Side-chain changes in a minibinder against rpa49

Our target was DNA-directed RNA polymerase I subunit rpa49 from Brassicaceae.

Target sequence: MQEKKRRARNLGDDAEALDGGRLYRIDVNASALEGTTAVVARNIPPHHDASATTPINAYPIEKIIDSGEWDFLPDVYRLLGQEAGATTDAYPVFVRNRLDMVRDIRDEAEKQTVCSVLSLLTHLVKFKDLNSMNGFDSAKNHKFPPIIRQKCKTLFKDSDVERMPAEKINLLISYVLVLVLYVDRFKTDPKDIATDLRMDKFVLRNQFENLGCKFSRENKNSLAILPVPLKFPPENMRKKRRFR

Starting binder: MEPVDAEMIRLANDPGYPPSFREDVRSHAIRYQILLAENAKGDTADTRRDLRILRNSFQRFLREWAASQ

A model of the two together, with the target as the first chain:
Amino acid sequence: MQEKKRRARNLGDDAEALDGGRLYRIDVNASALEGTTAVVARNIPPHHDASATTPINAYPIEKIIDSGEWDFLPDVYRLLGQEAGATTDAYPVFVRNRLDMVRDIRDEAEKQTVCSVLSLLTHLVKFKDLNSMNGFDSAKNHKFPPIIRQKCKTLFKDSDVERMPAEKINLLISYVLVLVLYVDRFKTDPKDIATDLRMDKFVLRNQFENLGCKFSRENKNSLAILPVPLKFPPENMRKKRRFR
Amino acid sequence: MEPVDAEMIRLANDPGYPPSFREDVRSHAIRYQILLAENAKGDTADTRRDLRILRNSFQRFLREWAASQ
């Protein structure tokens, strides 16, 4: 018997079966049922390691892409095998601008890993568009692999709510930003992904800071950098707005 | 029940294996069940291919784990 059926029956298949009633005020509770209450407070990926000594170990990619999911993320790798004139219009700007860099990765295992990460990033951006807009563009016709569609529903959506709650949107954005950091070797210009997420890059800066990033200026560009060990901003920073 | 389903269930519940291994087996099993449900909605070349990919992924995972011991 497949683990999904066992896990659904063992842990309440209701979350995956979309049997829920009103989920408006309990979306935080759904996040807590995933067993990571610290994540709810900051809306960041729950299986991070704040004491890690390298950025890659602070947000381990294997905690974001499960062992059984990797083979269902071939989209970008297949795209590299197509003729150079192949259309990429449906892909995020972040992905399109990095295809040449990915094509030039010499280690084939690394290339496949980065391609899988970019594929998941694409699916997450499309999932956000589909569930937070009326949708006319690439998101409306985007084909999700069934495994990836279910992953997104489990992580980011309460069962019968038409629109994603703000906390789930912020969590989805935080996952996207970790993937962005991974691809850009933990130093990234937020411009491209801000476009893809339909966000002002200064607003998006707060989401990077919640992951533990700091910003550094280089030639008029503001780059997000992930220092380790992770240091998170105080949660009550917004409450303390007194100017001194 | 298909033989791969029985193997996944057996391995995921065998306390003789480390918790991390059992969790990875459960990851494959969950995904396999999702793909079975999609195939039940329509038995197409795409859904059959997805099932094949998952079975191959699981066997590769087992081989790699065994080689690392």

Nothing here was measured; structures and binding effects alike are computational predictions.

The first variant made two changes in the binder's second helix, V25H and A29R, where neither old residue had steady contact with the target. It ranked far lower than the start, and could not be placed on the target with confidence. The larger, polar side chains may have disturbed the binder's own packing.

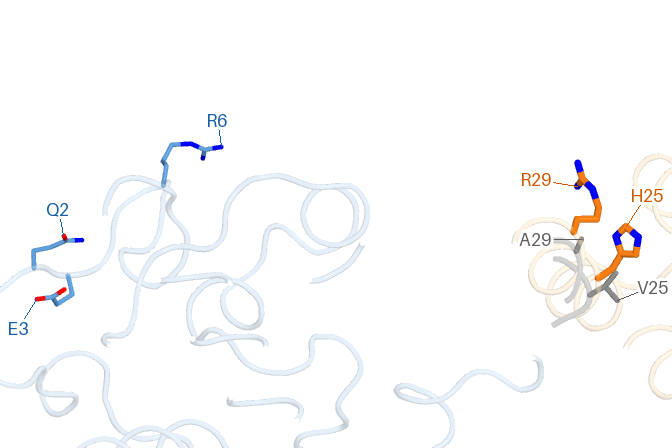
V25H and A29R with target Q2, E3 and R6, showing old side chains in gray, new ones in orange and target residues in blue. Dashes in these pictures mark polar contacts in a single prediction; some don't hold up in repeat predictions, and the text doesn't count them.

Next came D5L in the first helix and D46E in the third, replacing aspartates with no lasting target contact. The pair was predicted to improve binding and became the parent, the design on which further changes were made. The binder shifted, and its S57 lost a hydrogen bond to target D71. Neither new residue engaged the target steadily, so the contacts left the gain unexplained.

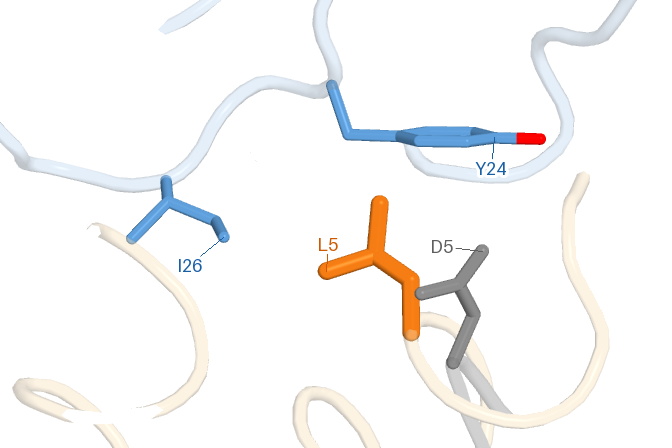
D5L with target Y24 and I26, the old binder overlaid on the new pose.

I9Q and R31A followed. Binder I9, in the first helix, had no steady partner, while R31, in the second, touched target I147 and formed salt bridges with D66 and E69. This variant ranked higher and became the parent. A31 kept only the I147 contact, and binder I34 now reached target P146. A small residue may have let the helix settle better, though I9Q could share the credit.

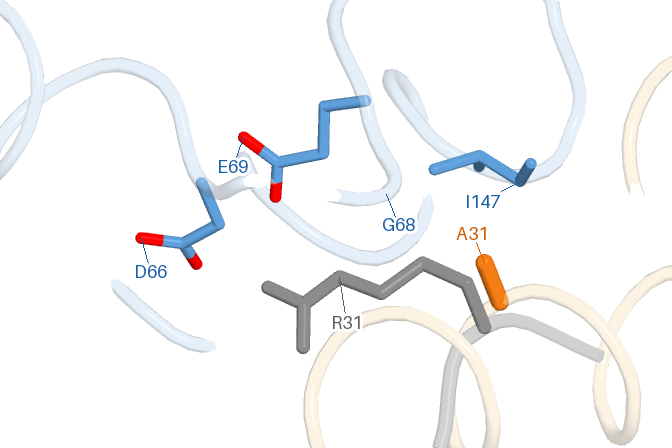
R31A with target D66, G68, E69 and I147.

In this parent, E38 of the second helix lay against target P146 and paired with R149, while binder E46 now formed a salt bridge with target K143. Together, E38V and E46P were expected to hurt binding. V38 still touched P146, but both bridges vanished, and proline may also have strained the third helix.

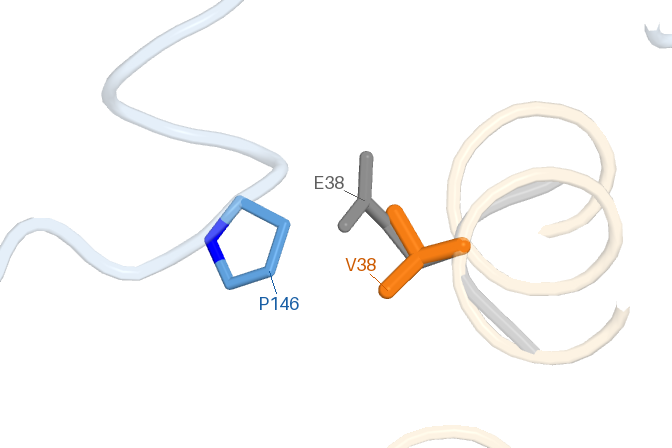
E38V with target P146, the old binder overlaid on the new pose.

E38N changed that same glutamate alone, and was predicted to diminish binding. Like valine, asparagine kept the contact with target P146 but not the bridge to R149, suggesting that negative charge was useful here.

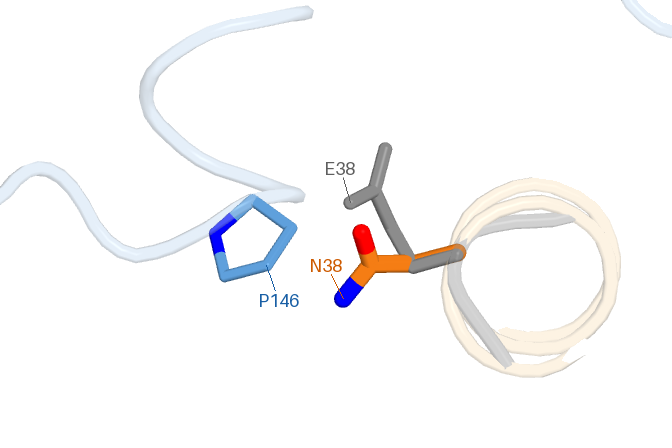
E38N with target P146, the old binder overlaid on the new pose.

In the third helix, I53R replaced an isoleucine resting on target F72. The ranking hardly moved. Arginine touched both F72 and D71 on the target but came near the like-charged R78, and binder E46 lost its salt bridge. Gains and losses may have cancelled.

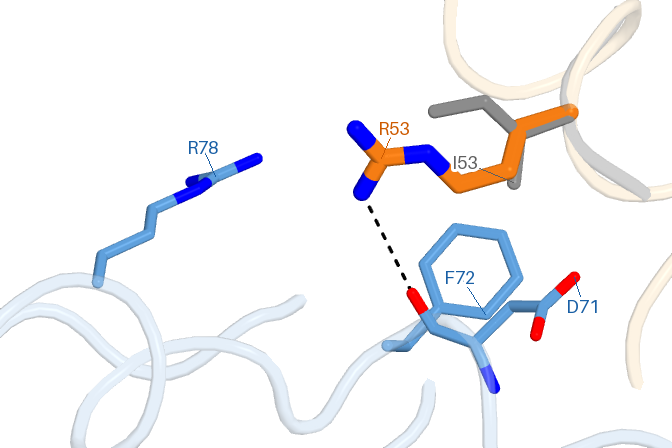
I53R with target D71, F72 and R78, the old binder overlaid on the new pose.

D24N and E46K replaced two binder acids, one lying against target S67 and the other paired with target K143. The variant ranked far lower and had no reliable bound position. A lysine facing K143 might have been repelled, but the effect of D24N could not be separated.

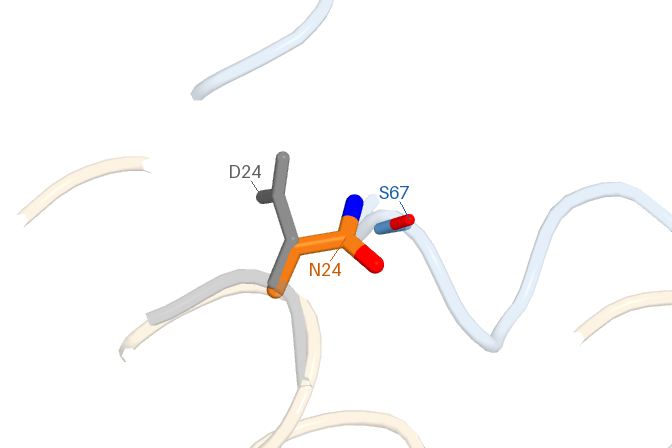
D24N with target S67, the variant overlaid on the parent's pose.

Then came S27N with L54Y. Binder S27, in the second helix, hydrogen-bonded to the target backbone at S67 and G68; L54, in the third, touched target F72. The pair was predicted to impair binding severely. N27 made no steady contact, while Y54 spread across target G68, F72 and I147. Binder H28 gained a hydrogen bond to S67 but left G68, and binder D24 left S67. The bulky ring may have wedged the binder out of position.

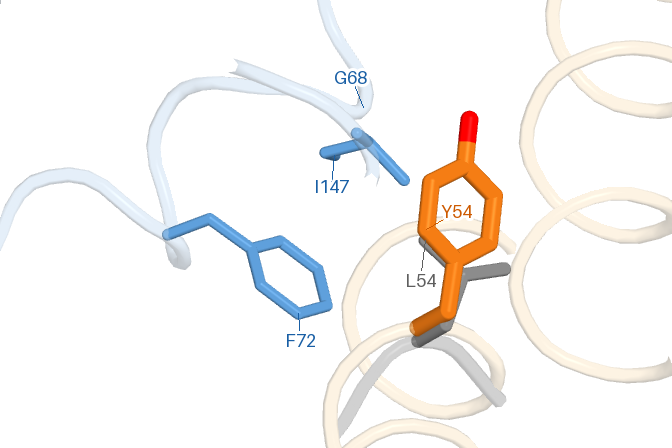
L54Y with target G68, F72 and I147.

L35Q altered a second-helix leucine nestled among target F72, P146 and I147. It was expected to hurt binding badly, and no dependable complex emerged. A polar amide was probably costly to bury among those nonpolar side chains.

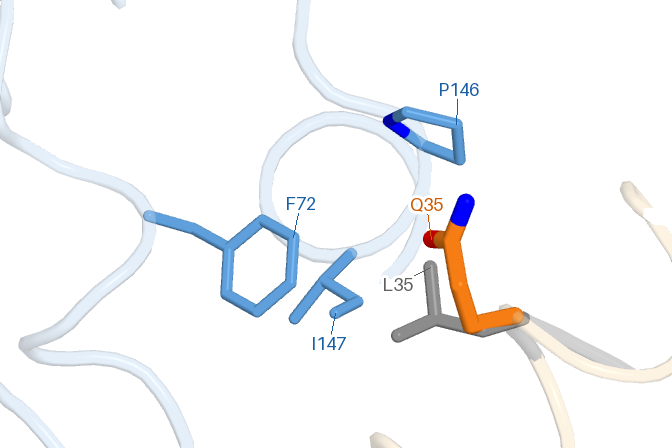
L35Q with target F72, P146 and I147.

L35V changed the same leucine, alongside E23G, at a glutamate that only grazed target K63. This variant also ranked far lower, its placement uncertain. Valine may have been too short for the hydrophobic patch, although glycine could also have loosened the helix.

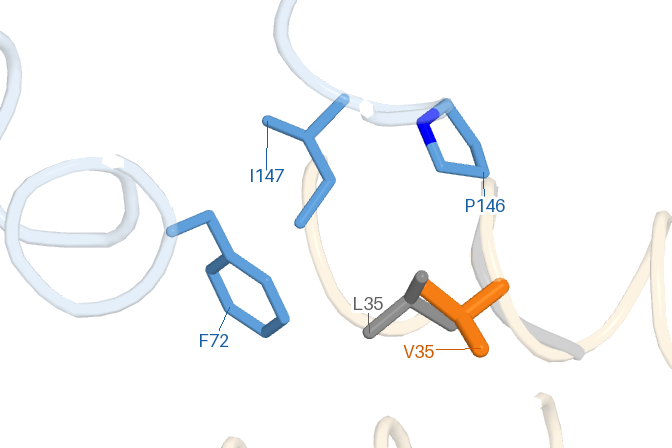
L35V with target F72, P146 and I147, the variant overlaid on the parent's pose.

L54P put proline in place of the third-helix leucine touching target F72. Predicted binding stayed about level. P54 kept that contact, binder A31 also reached F72, and binder H28 hydrogen-bonded to target S67. These gains may have offset the loss of binder E46's bridge and D50's contact with F72, along with proline's usual cost to a helix.

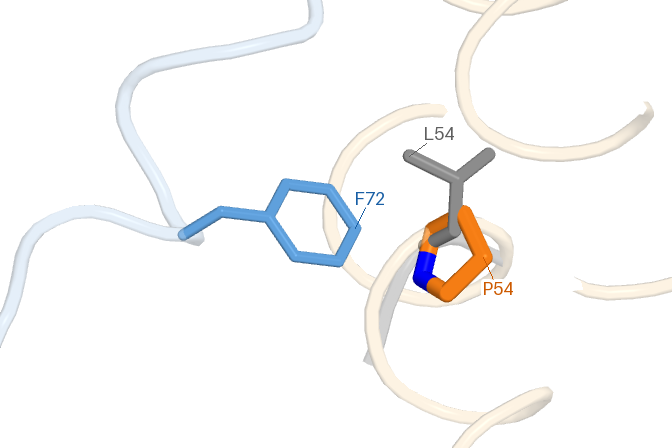
L54P with target F72, the old binder overlaid on the new pose.

H28F exchanged a second-helix histidine that lay over target S67 and G68. It ranked alongside the parent. Phenylalanine covered the same residues, and binder A31 and L54 picked up G68, so either ring seemed to serve.

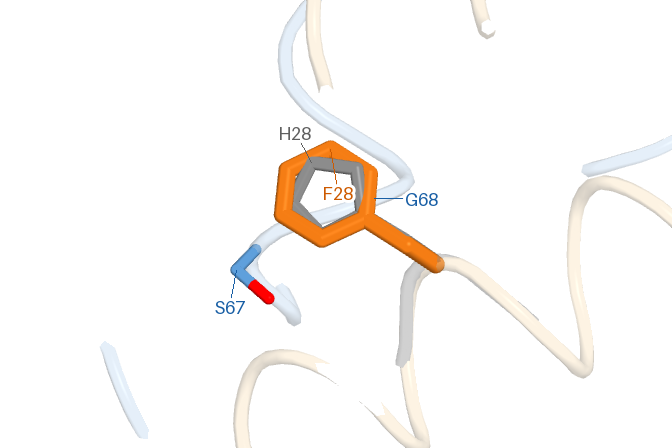
H28F with target S67 and G68, the old binder overlaid on the new pose.

H28N replaced that histidine again, this time with A31S, at the alanine touching target I147. The combination was predicted to impair binding. S31 retained I147, and N28 hydrogen-bonded to target S67 but no longer covered G68. Binder L54 reached G68, while binder S27 lost its hydrogen bond there. The second helix may have lost some of its hold.

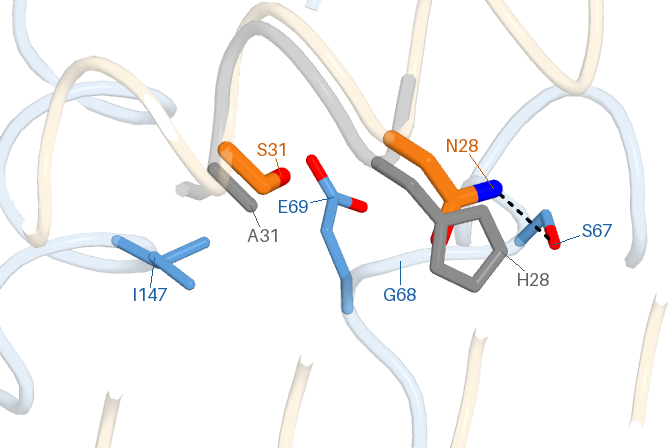
H28N and A31S with target S67, G68, E69 and I147.

What about A31S alone, beside target I147? It left predicted binding essentially unchanged. Serine kept that contact and added a hydrogen bond to the backbone of target G68. That pointed to H28N, alone or in combination, as the source of the previous loss.

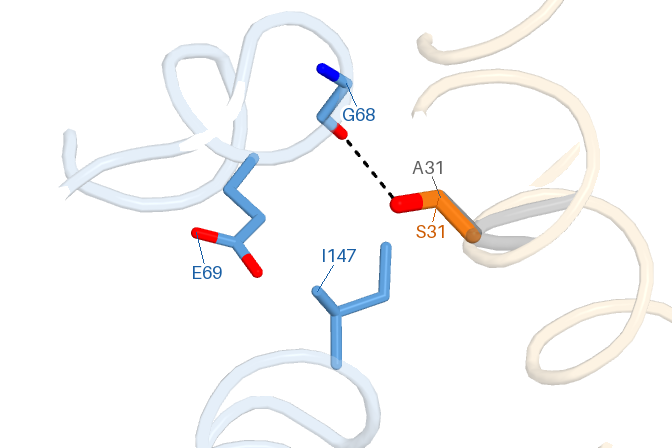
A31S with target G68, E69 and I147, the old binder overlaid on the new pose.

S27H and A31V replaced the serine bonded to the target backbone and the alanine against target I147. The variant ranked about even with the parent. H27 traded the hydrogen bonds for packing against target D66 and S67, and V31 stayed on I147. Binder H28 gained a hydrogen bond to S67, while binder I34 lost target P146. The new contacts apparently compensated for the old.

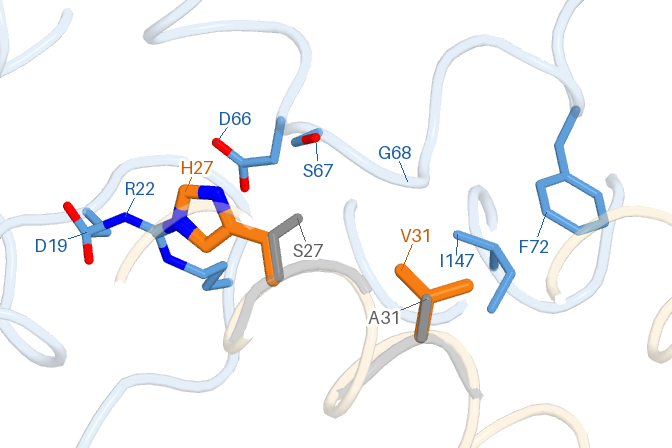
S27H and A31V with target residues including D66, S67, G68 and I147, the old binder overlaid on the new pose.

L54A shortened the third-helix leucine on target F72. It was predicted to boost binding and was kept. Alanine still touched F72, and in the shifted complex binder H28 hydrogen-bonded to target S67. That bond had also appeared in variants that ranked no higher, so it was unlikely to be the whole explanation. Perhaps alanine offered a compact fit without tyrosine's bulk or proline's backbone strain.

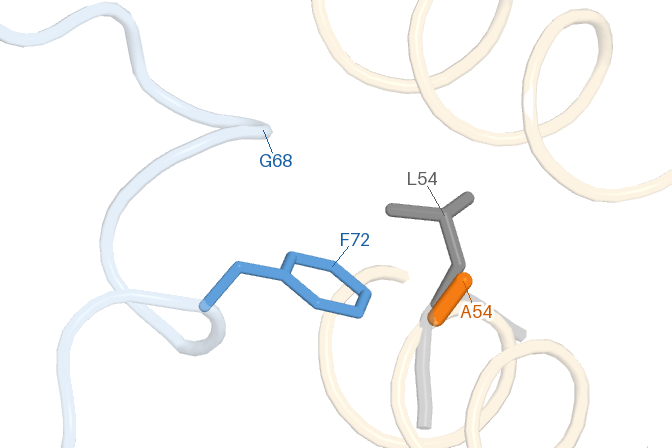
L54A with target G68 and F72.

That variant was the best overall. It carried D5L, I9Q, R31A, D46E and L54A, ranked far higher than the start, and had a confidently predicted interface.

Final binder: MEPVLAEMQRLANDPGYPPSFREDVRSHAIAYQILLAENAKGDTAETRRDLRIARNSFQRFLREWAASQ

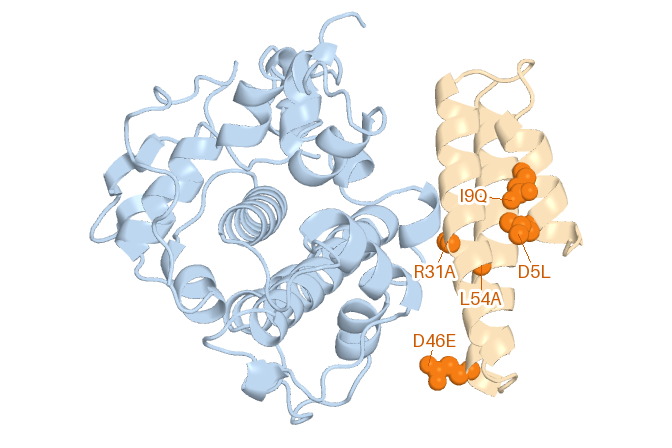
The whole final complex, with the target pale blue, the binder pale orange and side chains that differ from the start as orange spheres.

So what did this target want? The predictions favored a hydrophobic center, with binder L35 against target F72, P146 and I147, supported by binder I34 and I53. Both variants that replaced L35 fell sharply. Nearby they favored compact residues: alanine at binder position 54, and alanine at 31, where serine was tolerated, as was valine alongside S27H. A ring at binder position 28, histidine or phenylalanine, suited target S67 and G68, with binder D24 and S27 touching the same stretch.

Around that center, the predictions favored keeping glutamate at binder positions 38 and 46, near target R149 and K143, although only E46 retained its salt bridge in the final model. Binder S57 and R60 supplied a hydrogen bond and a positive charge for target D71. The predictions argued against a polar residue at binder position 35 or a neutral one at 38 and, less certainly because those changes came in pairs, against valine at 35, asparagine at 28, lysine at 46 and tyrosine at 54.